# Fitting a minibinder to an outer membrane beta-barrel

A phenylalanine on one of the target's strands lies amid this binding site, with other nonpolar side chains nearby and acidic residues around the edges. The target is an outer membrane beta-barrel protein from Halanaerobiaceae, and the binder is a helical miniprotein of 85 residues.

Target sequence: MSVSALAPFNVKVGMDFSGEFTFEEEPVSISADIKNGFTIAGEYVVPYSDEIDFGIGLAYQFARSFDEVGANEDATFSFVPIYGVAKYNIEQFYVLGQLGYNMFNTSEEFTGDLKTEGGLYYGVGGGIKIAENIFAEILYSANNGKLTDDVDELKVNNSQISAMVGFSF

Starting binder: SREALEKELEEIIEEFDEEDQEVARDLLRFAKKSKSKKLFDVVFEAGFSNVLSSAADDPDYPAYYEKVRPVLERFYKVLERLFDA

Predicted starting complex, target first:
């Protein structure tokens, strides 16, 4: 058998909950609760030392709407983060950080012909290795973006907690 | 005219329940700073959803909705005039 590397690819899927979407215009902000959501991510993660792994990831945070009575369910937003990830392993447990950039997209029903801009993405969390190629993870993450038109801009922030299951290949 | 509209908005804000008044004041602050009605309307829809969502689990929600809806409608109408002024 030739020397083999560990399988460095991860696929993670999860539910997003406790979501909050915030419009910011310093010093004022307005926040709204959002419905639970869905995230899928792919990562390439390699060992750096005995305890530390580094990698890169790409996620798709599926379209979500606002959690209100009578809300237009077609008024949606989504994010596409690309990020660096660092994991610190402690036996079967790990803590992690993510830092990167996300694309920000909205439906016409949410923002009409306003333009969107992506922004800073970050996450922090921890997890447990259930088996050699299966792990469970809790992640807090935040997405930044902007809504703009010809005359003004408005910063937005989205945050949530995700419960994820991952598989290594 | 602008100062008179702002005074009218402050009076309408007092008609909301105390906990909802903070959201209404933030919406007023957004309207006063915003240069874009399109951007403001996106924010107002979210702020409106917060007011209704805070009451969604209340068994008296239909009565609450009947009470607050006309106040919200008046609030938006005057905000719209302020924005255009």
């Amino acid at each position: 058998m030739s020397v083999s590397a560990l399988a460095p690819f991860n696929v993670k899927v999860g539910m997003d909950f406790s979501g909050e979407f915030t419009f910011e215009e310093e010093p004022v902000s307005i926040s709204a609760d959002i419905k639970n959501g869905f995230t899928i991510a792919g990562e390439y993660v390699v060992p750096y030392s005995d305890e530390i792994d580094f990698g890169i990831g790409l996620a798709y945070q599926f379209a979500r709407s606002f959690d209100e009575v009578g809300a237009n369910e077609d008024a949606t937003f989504s994010f596409v983060p690309i990020y660096g990830v660092a994991k610190y392993n402690i036996e079967q447990f790990y803590v992690l950080g993510q830092l990167g950039y996300n694309m920000f997209n909205t439906s016409e029903e949410f923002t009409g012909d306003l333009k969107t801009e992506g922004g800073l993405y970050y996450g922090v969390g921890g997890g447990i290795k259930i088996a050699e190629n299966i792990f469970a993870e809790i992640l807090y993450s935040a997405n930044n973006g902007k809504l703009t038109d010809d005359v003004d801009e408005l910063k937005v922030n989205n945050s949530q907690i995700s419960a994820m299951v991952g598989f290594s290949f | 005219s602008r100062e008179a509209l702002e005074k009218e908005l402050e009076e309408i804000i007092e008609e909301f329940d105390e906990e909802d008044q903070e959201v209404a004041r933030d919406l007023l602050r957004f309207a006063k700073k915003s240069k874009s009605k399109k951007l403001f309307d996106v924010v107002f829809e979210a702020g409106f959803s917060n007011v209704l969502s805070s009451a969604a689990d209340d068994p008296d929600y239909p009565a609450y909705y009947e009470k607050v809806r006309p106040v919200l409608e008046r609030f938006y109408k005057v905000l719209e005039r302020l924005f255009d002024a």

Every structure and outcome here is a model's prediction, unverified by measurement. Each round alters the working design, meaning the best binder so far, and is compared with it. Changed positions always belong to the binder.

## Round 1: S36H

Problem: Loop residue S36 hydrogen-bonds to target D149. Is S36H likely to hurt the interaction?

Solution: Yes, it likely hurts badly, and the change is dropped. The model cannot place this variant reliably. Histidine may be too bulky to take over serine's short hydrogen bond.

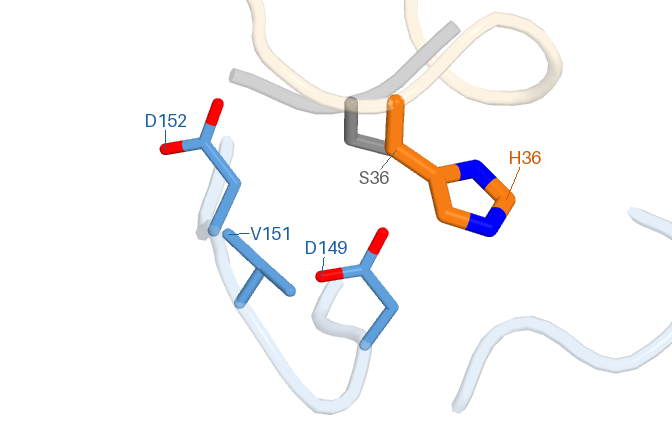
S36H beside target D149, V151 and D152, with the old side chain gray, the new one orange and target residues blue. Only one of the repeated predictions is pictured each time, with dashes for its possible hydrogen bonds; some don't hold up in repeat predictions, and the text doesn't count them.

## Round 2: D26N, V42T, E45Q and N50K

Problem: In helix 2, D26 rests against target V28 and I30. In helix 3, V42 meets target F23, F110 and T111, E45 has no steady partner, and N50 hydrogen-bonds to the target's S31 backbone. Can I order D26N, V42T, E45Q and N50K together without losing binding?

Solution: Yes, predicted binding improves, and all four carry forward. N26 and Q45 gain hydrogen bonds to the backbones of target S29 and F110, respectively. T42 keeps F23 and F110, while K50 only grazes S31. Shedding negative charge probably suits this acidic site, though no single change can take the credit.

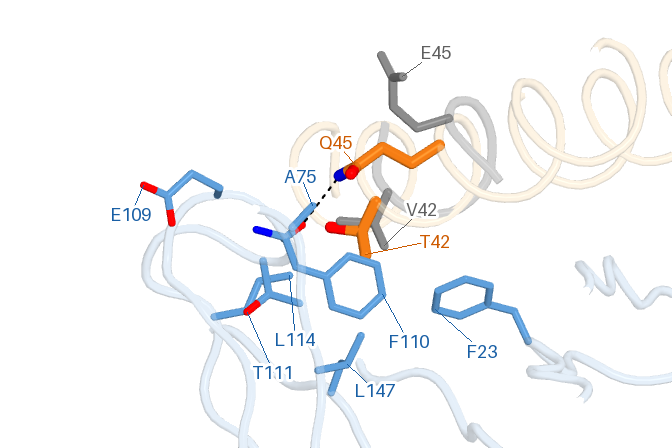
V42T and E45Q near target F23, F110 and T111.

## Round 3: Y65W

Problem: Y65, in helix 4, just brushes target V69. How would affinity compare with Y65W?

Solution: Predicted affinity is much lower, so tyrosine stays. W65 finds no steady partner, and binder Q45 loses its bond to target F110. The larger ring may disturb the binder's own packing.

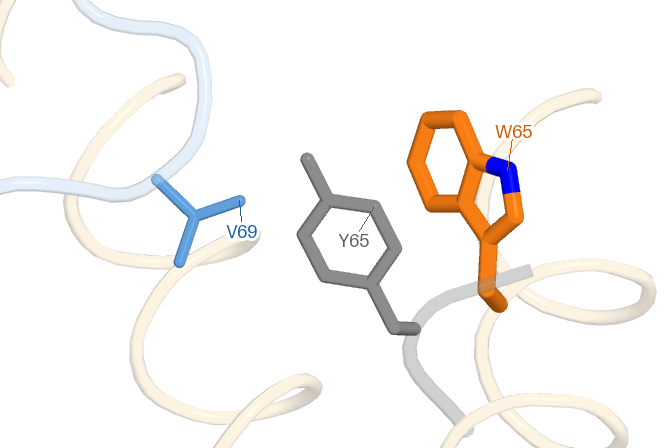
Y65W near target V69.

## Round 4: S53A

Problem: S53, in helix 3, hydrogen-bonds to the target's D67 backbone. What is the binding outcome of S53A?

Solution: Predicted binding is essentially unchanged, and serine stays. Alanine cannot make that bond and only skims target E68, so the bond seems to contribute little.

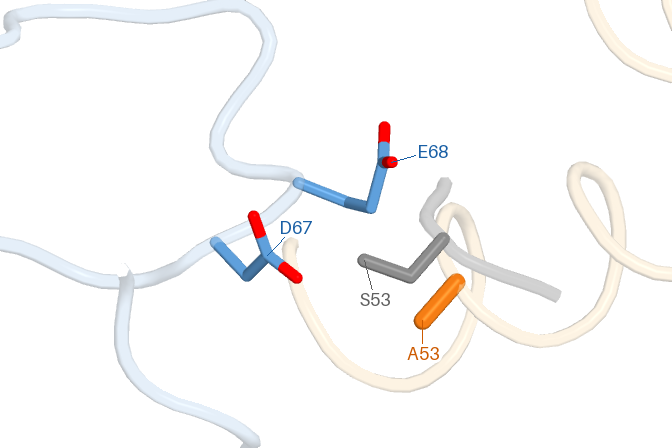
S53A beside target D67 and E68.

## Round 5: F48I

Problem: F48, in helix 3, lies against target E68. Will F48I let the binder engage more strongly?

Solution: No, the model predicts weaker binding, and the change is discarded. I48 hardly reaches E68, and binder K38 loses contact with target L114. The shorter, branched side chain probably covers the glutamate less well.

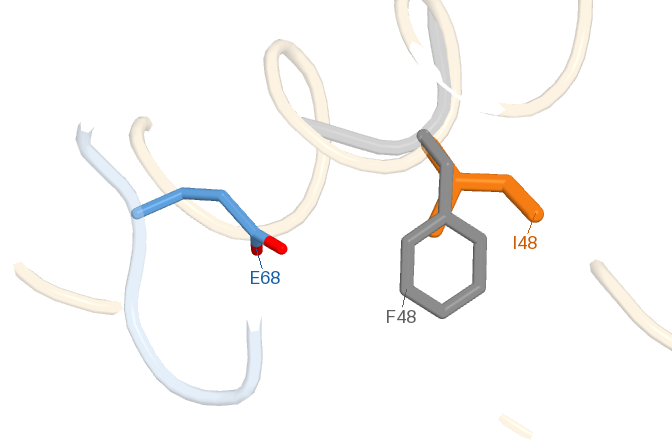
F48I beside target E68.

## Round 6: F48R

Problem: If that same phenylalanine against target E68 underwent F48R, would binding suffer?

Solution: No, binding is expected to improve, and R48 joins the working design. It forms a salt bridge with E68, although binder S53 loses its bond to target D67. Arginine offers both reach and a complementary charge, which likely explains its edge over phenylalanine and isoleucine.

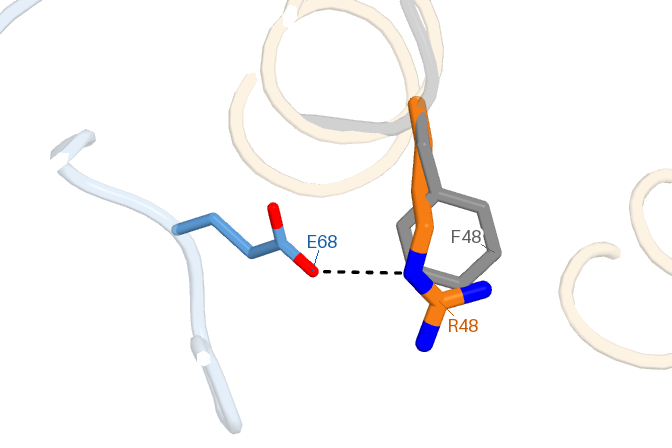
F48R beside target E68.

## Round 7: A46G and K50A

Problem: In helix 3, A46 contacts target F23 and F66, while K50 grazes target S31. Are A46G and K50A likely to hurt the interaction?

Solution: No, together they should help, and both are kept. G46 lightly touches target F23, I30, A32 and F66, and A50 skims S31 and A32. These faint contacts do not explain the gain; perhaps smaller residues let the helix settle more comfortably.

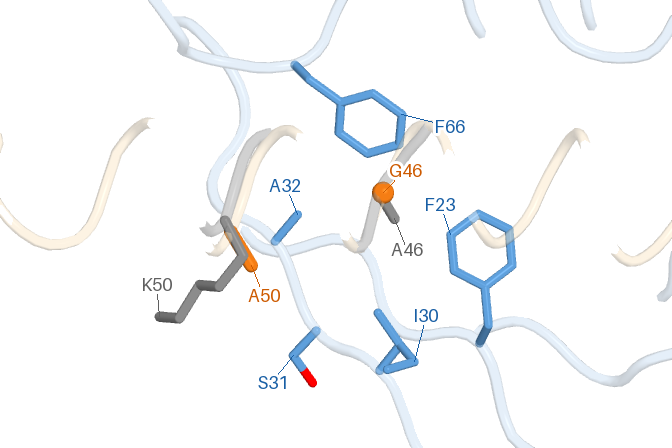
A46G and K50A facing target F23, I30, S31, A32 and F66.

## Round 8: T42V

Problem: T42 sits against target F23 and F110 and now hydrogen-bonds to the F110 backbone. Can I order T42V without losing binding?

Solution: Yes, predicted binding holds steady, though threonine is retained. Valine gives up the hydrogen bond but adds contact with target T111 and L147. For these similarly shaped residues, the trade appears even.

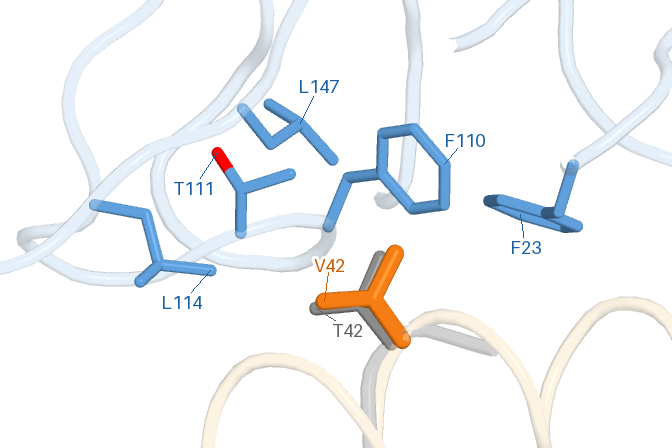
T42V among target F23, F110, T111 and L147.

## Round 9: S36Y and R48H

Problem: S36 hydrogen-bonds to target D149, and R48 pairs with target E68. How would affinity compare with S36Y and R48H?

Solution: Predicted affinity is far lower, and neither is kept. No dependable bound arrangement emerges. Tyrosine may crowd the loop, and mostly neutral histidine is a poor substitute in a salt bridge, but their effects cannot be separated.

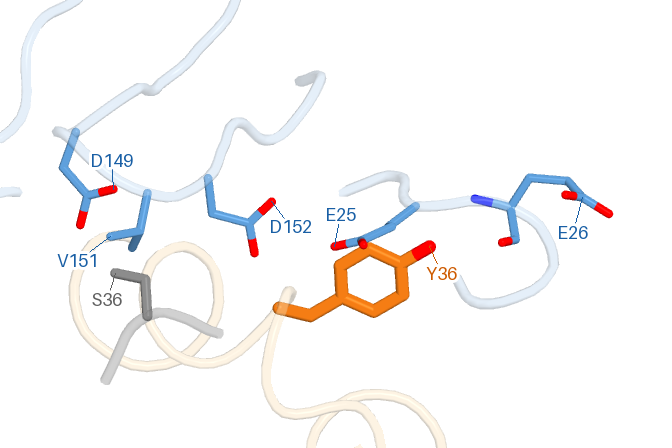
S36Y laid onto the earlier design's pose, near target D149, V151 and D152.

## Round 10: L27W and L52I

Problem: L27, in helix 2, contacts target I30, and L52, in helix 3, contacts target E68. What is the outcome of L27W with L52I?

Solution: Modelled binding is severely impaired, so both leucines stay. W27 still meets I30, but I52 has no steady partner, and binder T42 loses its contact with target F23 and its bond to F110. The altered shapes may shift both helices.

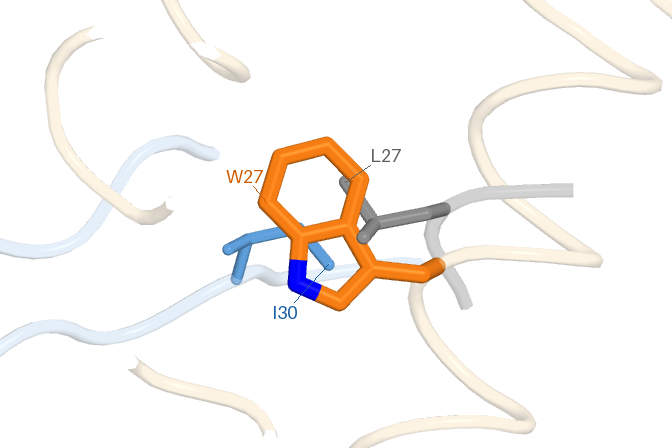
L27W beside target I30.

## Round 11: V43I and A50D

Problem: In helix 3, V43 nestles against target F23 and I30, while A50 skims target S31 and A32. Will V43I and A50D strengthen binding?

Solution: No, predicted binding is much weaker, and both are dropped. I43 keeps only F23, D50 has no steady contact, and binder S49 loses its hydrogen bonds to target E68. Added bulk or negative charge near this acidic surface could be responsible.

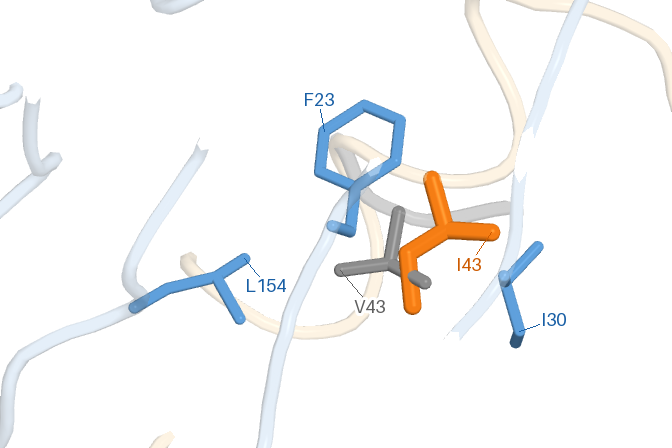
V43I near target F23, I30 and L154.

## Round 12: K38R and T42Y

Problem: K38, in helix 3, forms a salt bridge with target D113 and leans on target L114. T42 meets target F23 and F110. Would binding suffer with K38R and T42Y?

Solution: Yes, the model expects it to suffer, and the pair is set aside. R38 preserves lysine's contacts. Y42 reaches further, to target T111 and L114, and bonds to the T111 backbone instead of F110's, while binder Q45 loses its own bond to F110. The ring may be too large for a spot that accepts threonine or valine.

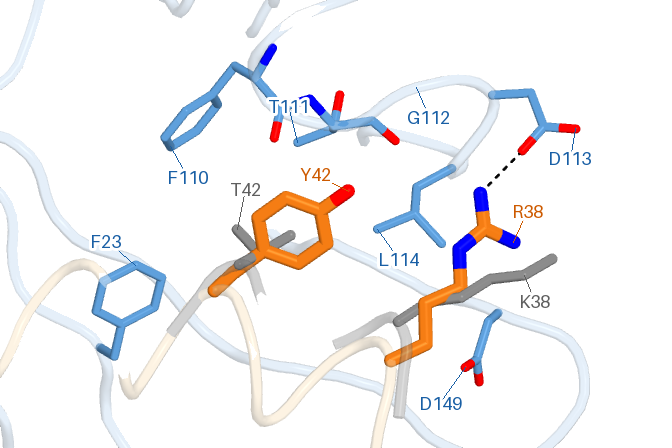
T42Y and K38R near target F23, F110, T111, D113 and L114.

## Round 13: F30Y, K38R, G46F and G47P

Problem: F30, in helix 2, contacts target E25, V28 and L154, and K38 pairs with target D113. G46 lightly touches the target around F23, and G47 brushes target I30. Are F30Y, K38R, G46F and G47P likely to hurt?

Solution: Yes, the predicted loss is large, and none is kept. Y30 loses V28, P47 has no steady partner, and binder N26 and T42 lose their bonds to the target backbone. R38 adds salt bridges to target D149 and D150, and F46 meets target F23, F66 and F110, without rescuing the design. Proline distorting helix 3 is one plausible cause.

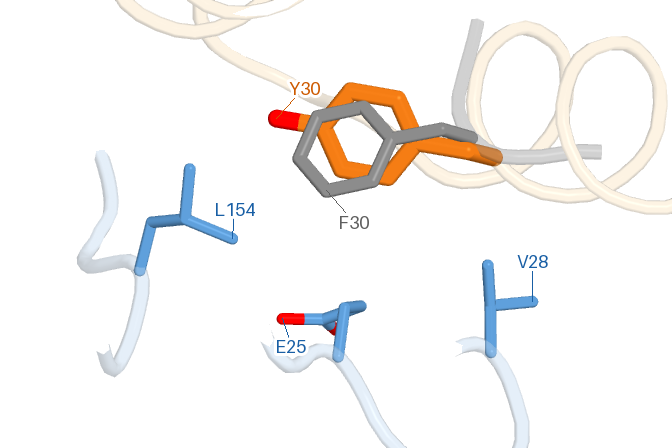
F30Y near target E25, V28 and L154.

## Round 14: L27I, L39Q, V43P and S53V

Problem: L27 contacts target I30, V43 meets target F23 and I30, and S53 grazes target D67. L39, in helix 3, lies among target L114, L147, D152, E153 and L154. Can I order L27I, L39Q, V43P and S53V without losing binding?

Solution: No, predicted binding drops sharply, and all are discarded. The model finds no trustworthy placement. Polar glutamine among leucines and proline within a helix are both suspects.

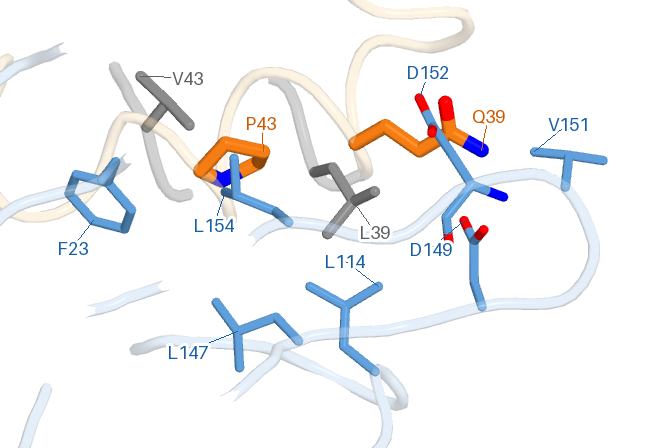
L39Q and V43P laid onto the earlier design's pose, near target F23, L114, L147 and L154.

## Round 15: S36F

Problem: S36 still hydrogen-bonds to target D149. How would affinity compare with S36F alone?

Solution: Predicted affinity is far lower, so serine remains. The binder's position is again uncertain. Every ring tried here accompanies that result, suggesting that this loop needs a small hydrogen-bonding residue.

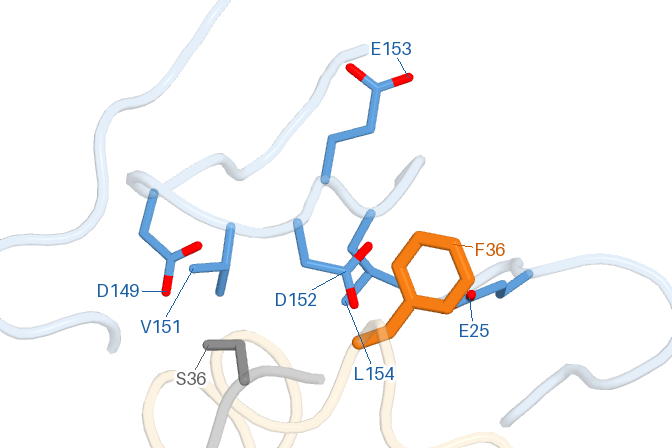
S36F laid onto the earlier design's pose, near target D149, V151 and D152.

## Round 16: V23F and F30N

Problem: In helix 2, V23 brushes target I30, and F30 covers target E25, V28 and L154. What is the outcome of V23F with F30N?

Solution: Computed binding is greatly impaired, and neither carries forward. The binder's new F23 only grazes target S31, and N30 keeps just E25. Binder N26, K35 and S49 also lose hydrogen bonds. Asparagine probably leaves the nonpolar patch poorly covered, though V23F may contribute.

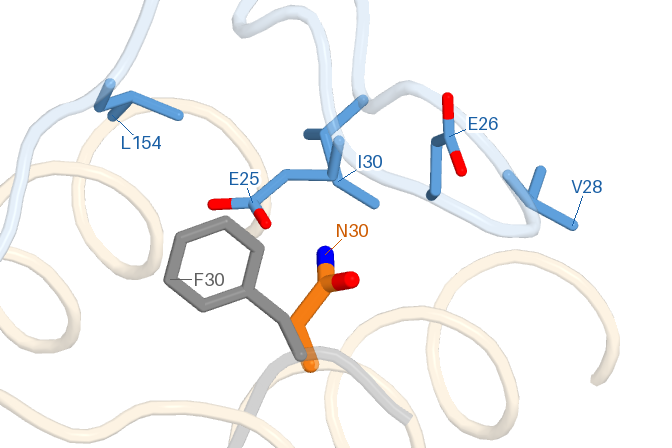
F30N near target E25, V28 and L154.

## Round 17: G46F and S49H

Problem: G46 lightly touches target F23, I30, A32 and F66. S49, in helix 3, contacts target F66 and hydrogen-bonds to target E68. Will G46F and S49H strengthen binding?

Solution: No, modelled binding is much weaker, and both are dropped. F46 makes broad contact, extending to target F21, while H49 meets target E68 and A71 without hydrogen bonds. Binder T42 and Q45 lose their bonds to target F110, suggesting that the added bulk displaces the helix.

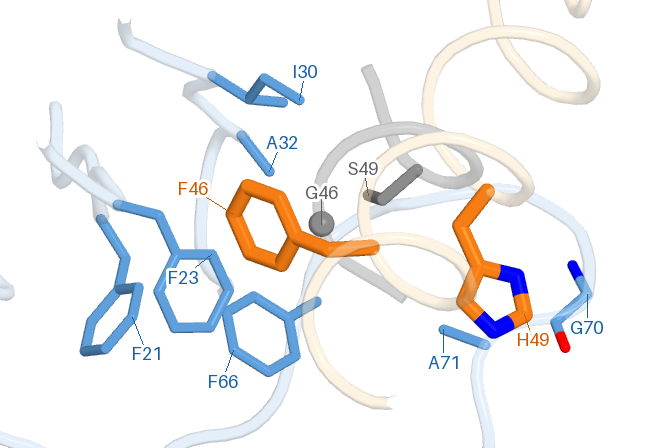
G46F and S49H near target F21, F23, F66 and A71.

## Round 18: S34L and S53K

Problem: Loop residue S34 skims target D152, and S53 grazes target D67. Would binding suffer with S34L and S53K?

Solution: No, it is predicted to improve, and both are kept. K53 forms salt bridges with target D33 and D67. L34 still only skims D152, but binder S36 gains a backbone hydrogen bond to it, while S49 loses its bonds to target E68. The new charge pairing is a likely contributor, although lysine is not tested alone.

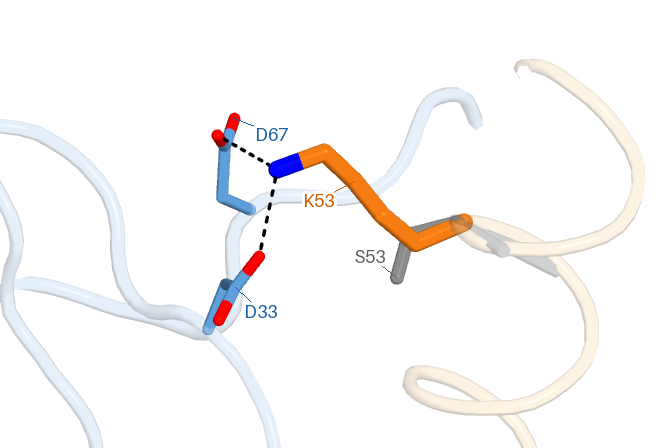
S53K beside target D33 and D67.

## What this target wants

The round 18 design is the best overall, with a confidently modelled interface and far better predicted binding than the start. It carries D26N, S34L, V42T, E45Q, A46G, F48R, N50A and S53K.

Final binder: SREALEKELEEIIEEFDEEDQEVARNLLRFAKKLKSKKLFDTVFQGGRSAVLKSAADDPDYPAYYEKVRPVLERFYKVLERLFDA

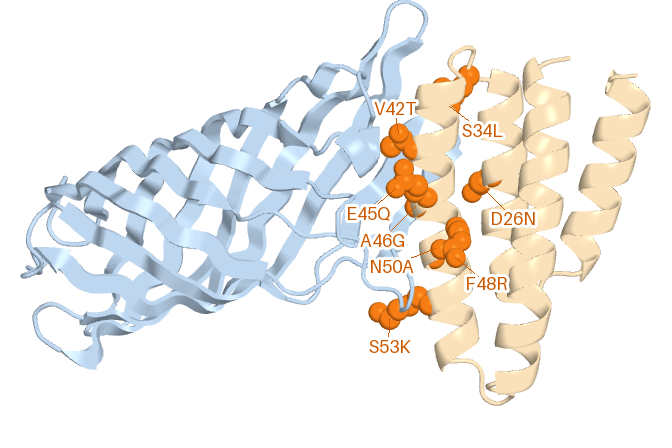
The final complex, with the target pale blue, the binder pale orange and side chains that differ from the start as orange spheres.

The predictions favor a nonpolar center, with binder L27, F30, L39 and V43 covering target F23, V28, I30 and nearby leucines. Around it, they favor serine at 36 beside target D149, threonine or valine at 42, neutral amides at 26 and 45 that bond to the target backbone, and small residues at 46 and 50. At the acidic edges they favor positive charge: binder K38 toward target D113, R48 toward E68, and K53 toward D33 and D67.

They disfavor rings at 36, isoleucine at 48 and tryptophan at 65. With less certainty, since these come in combinations, they also argue against bulk at 42 or 46, aspartate at 50, polar replacements at 30 or 39, and proline in helix 3.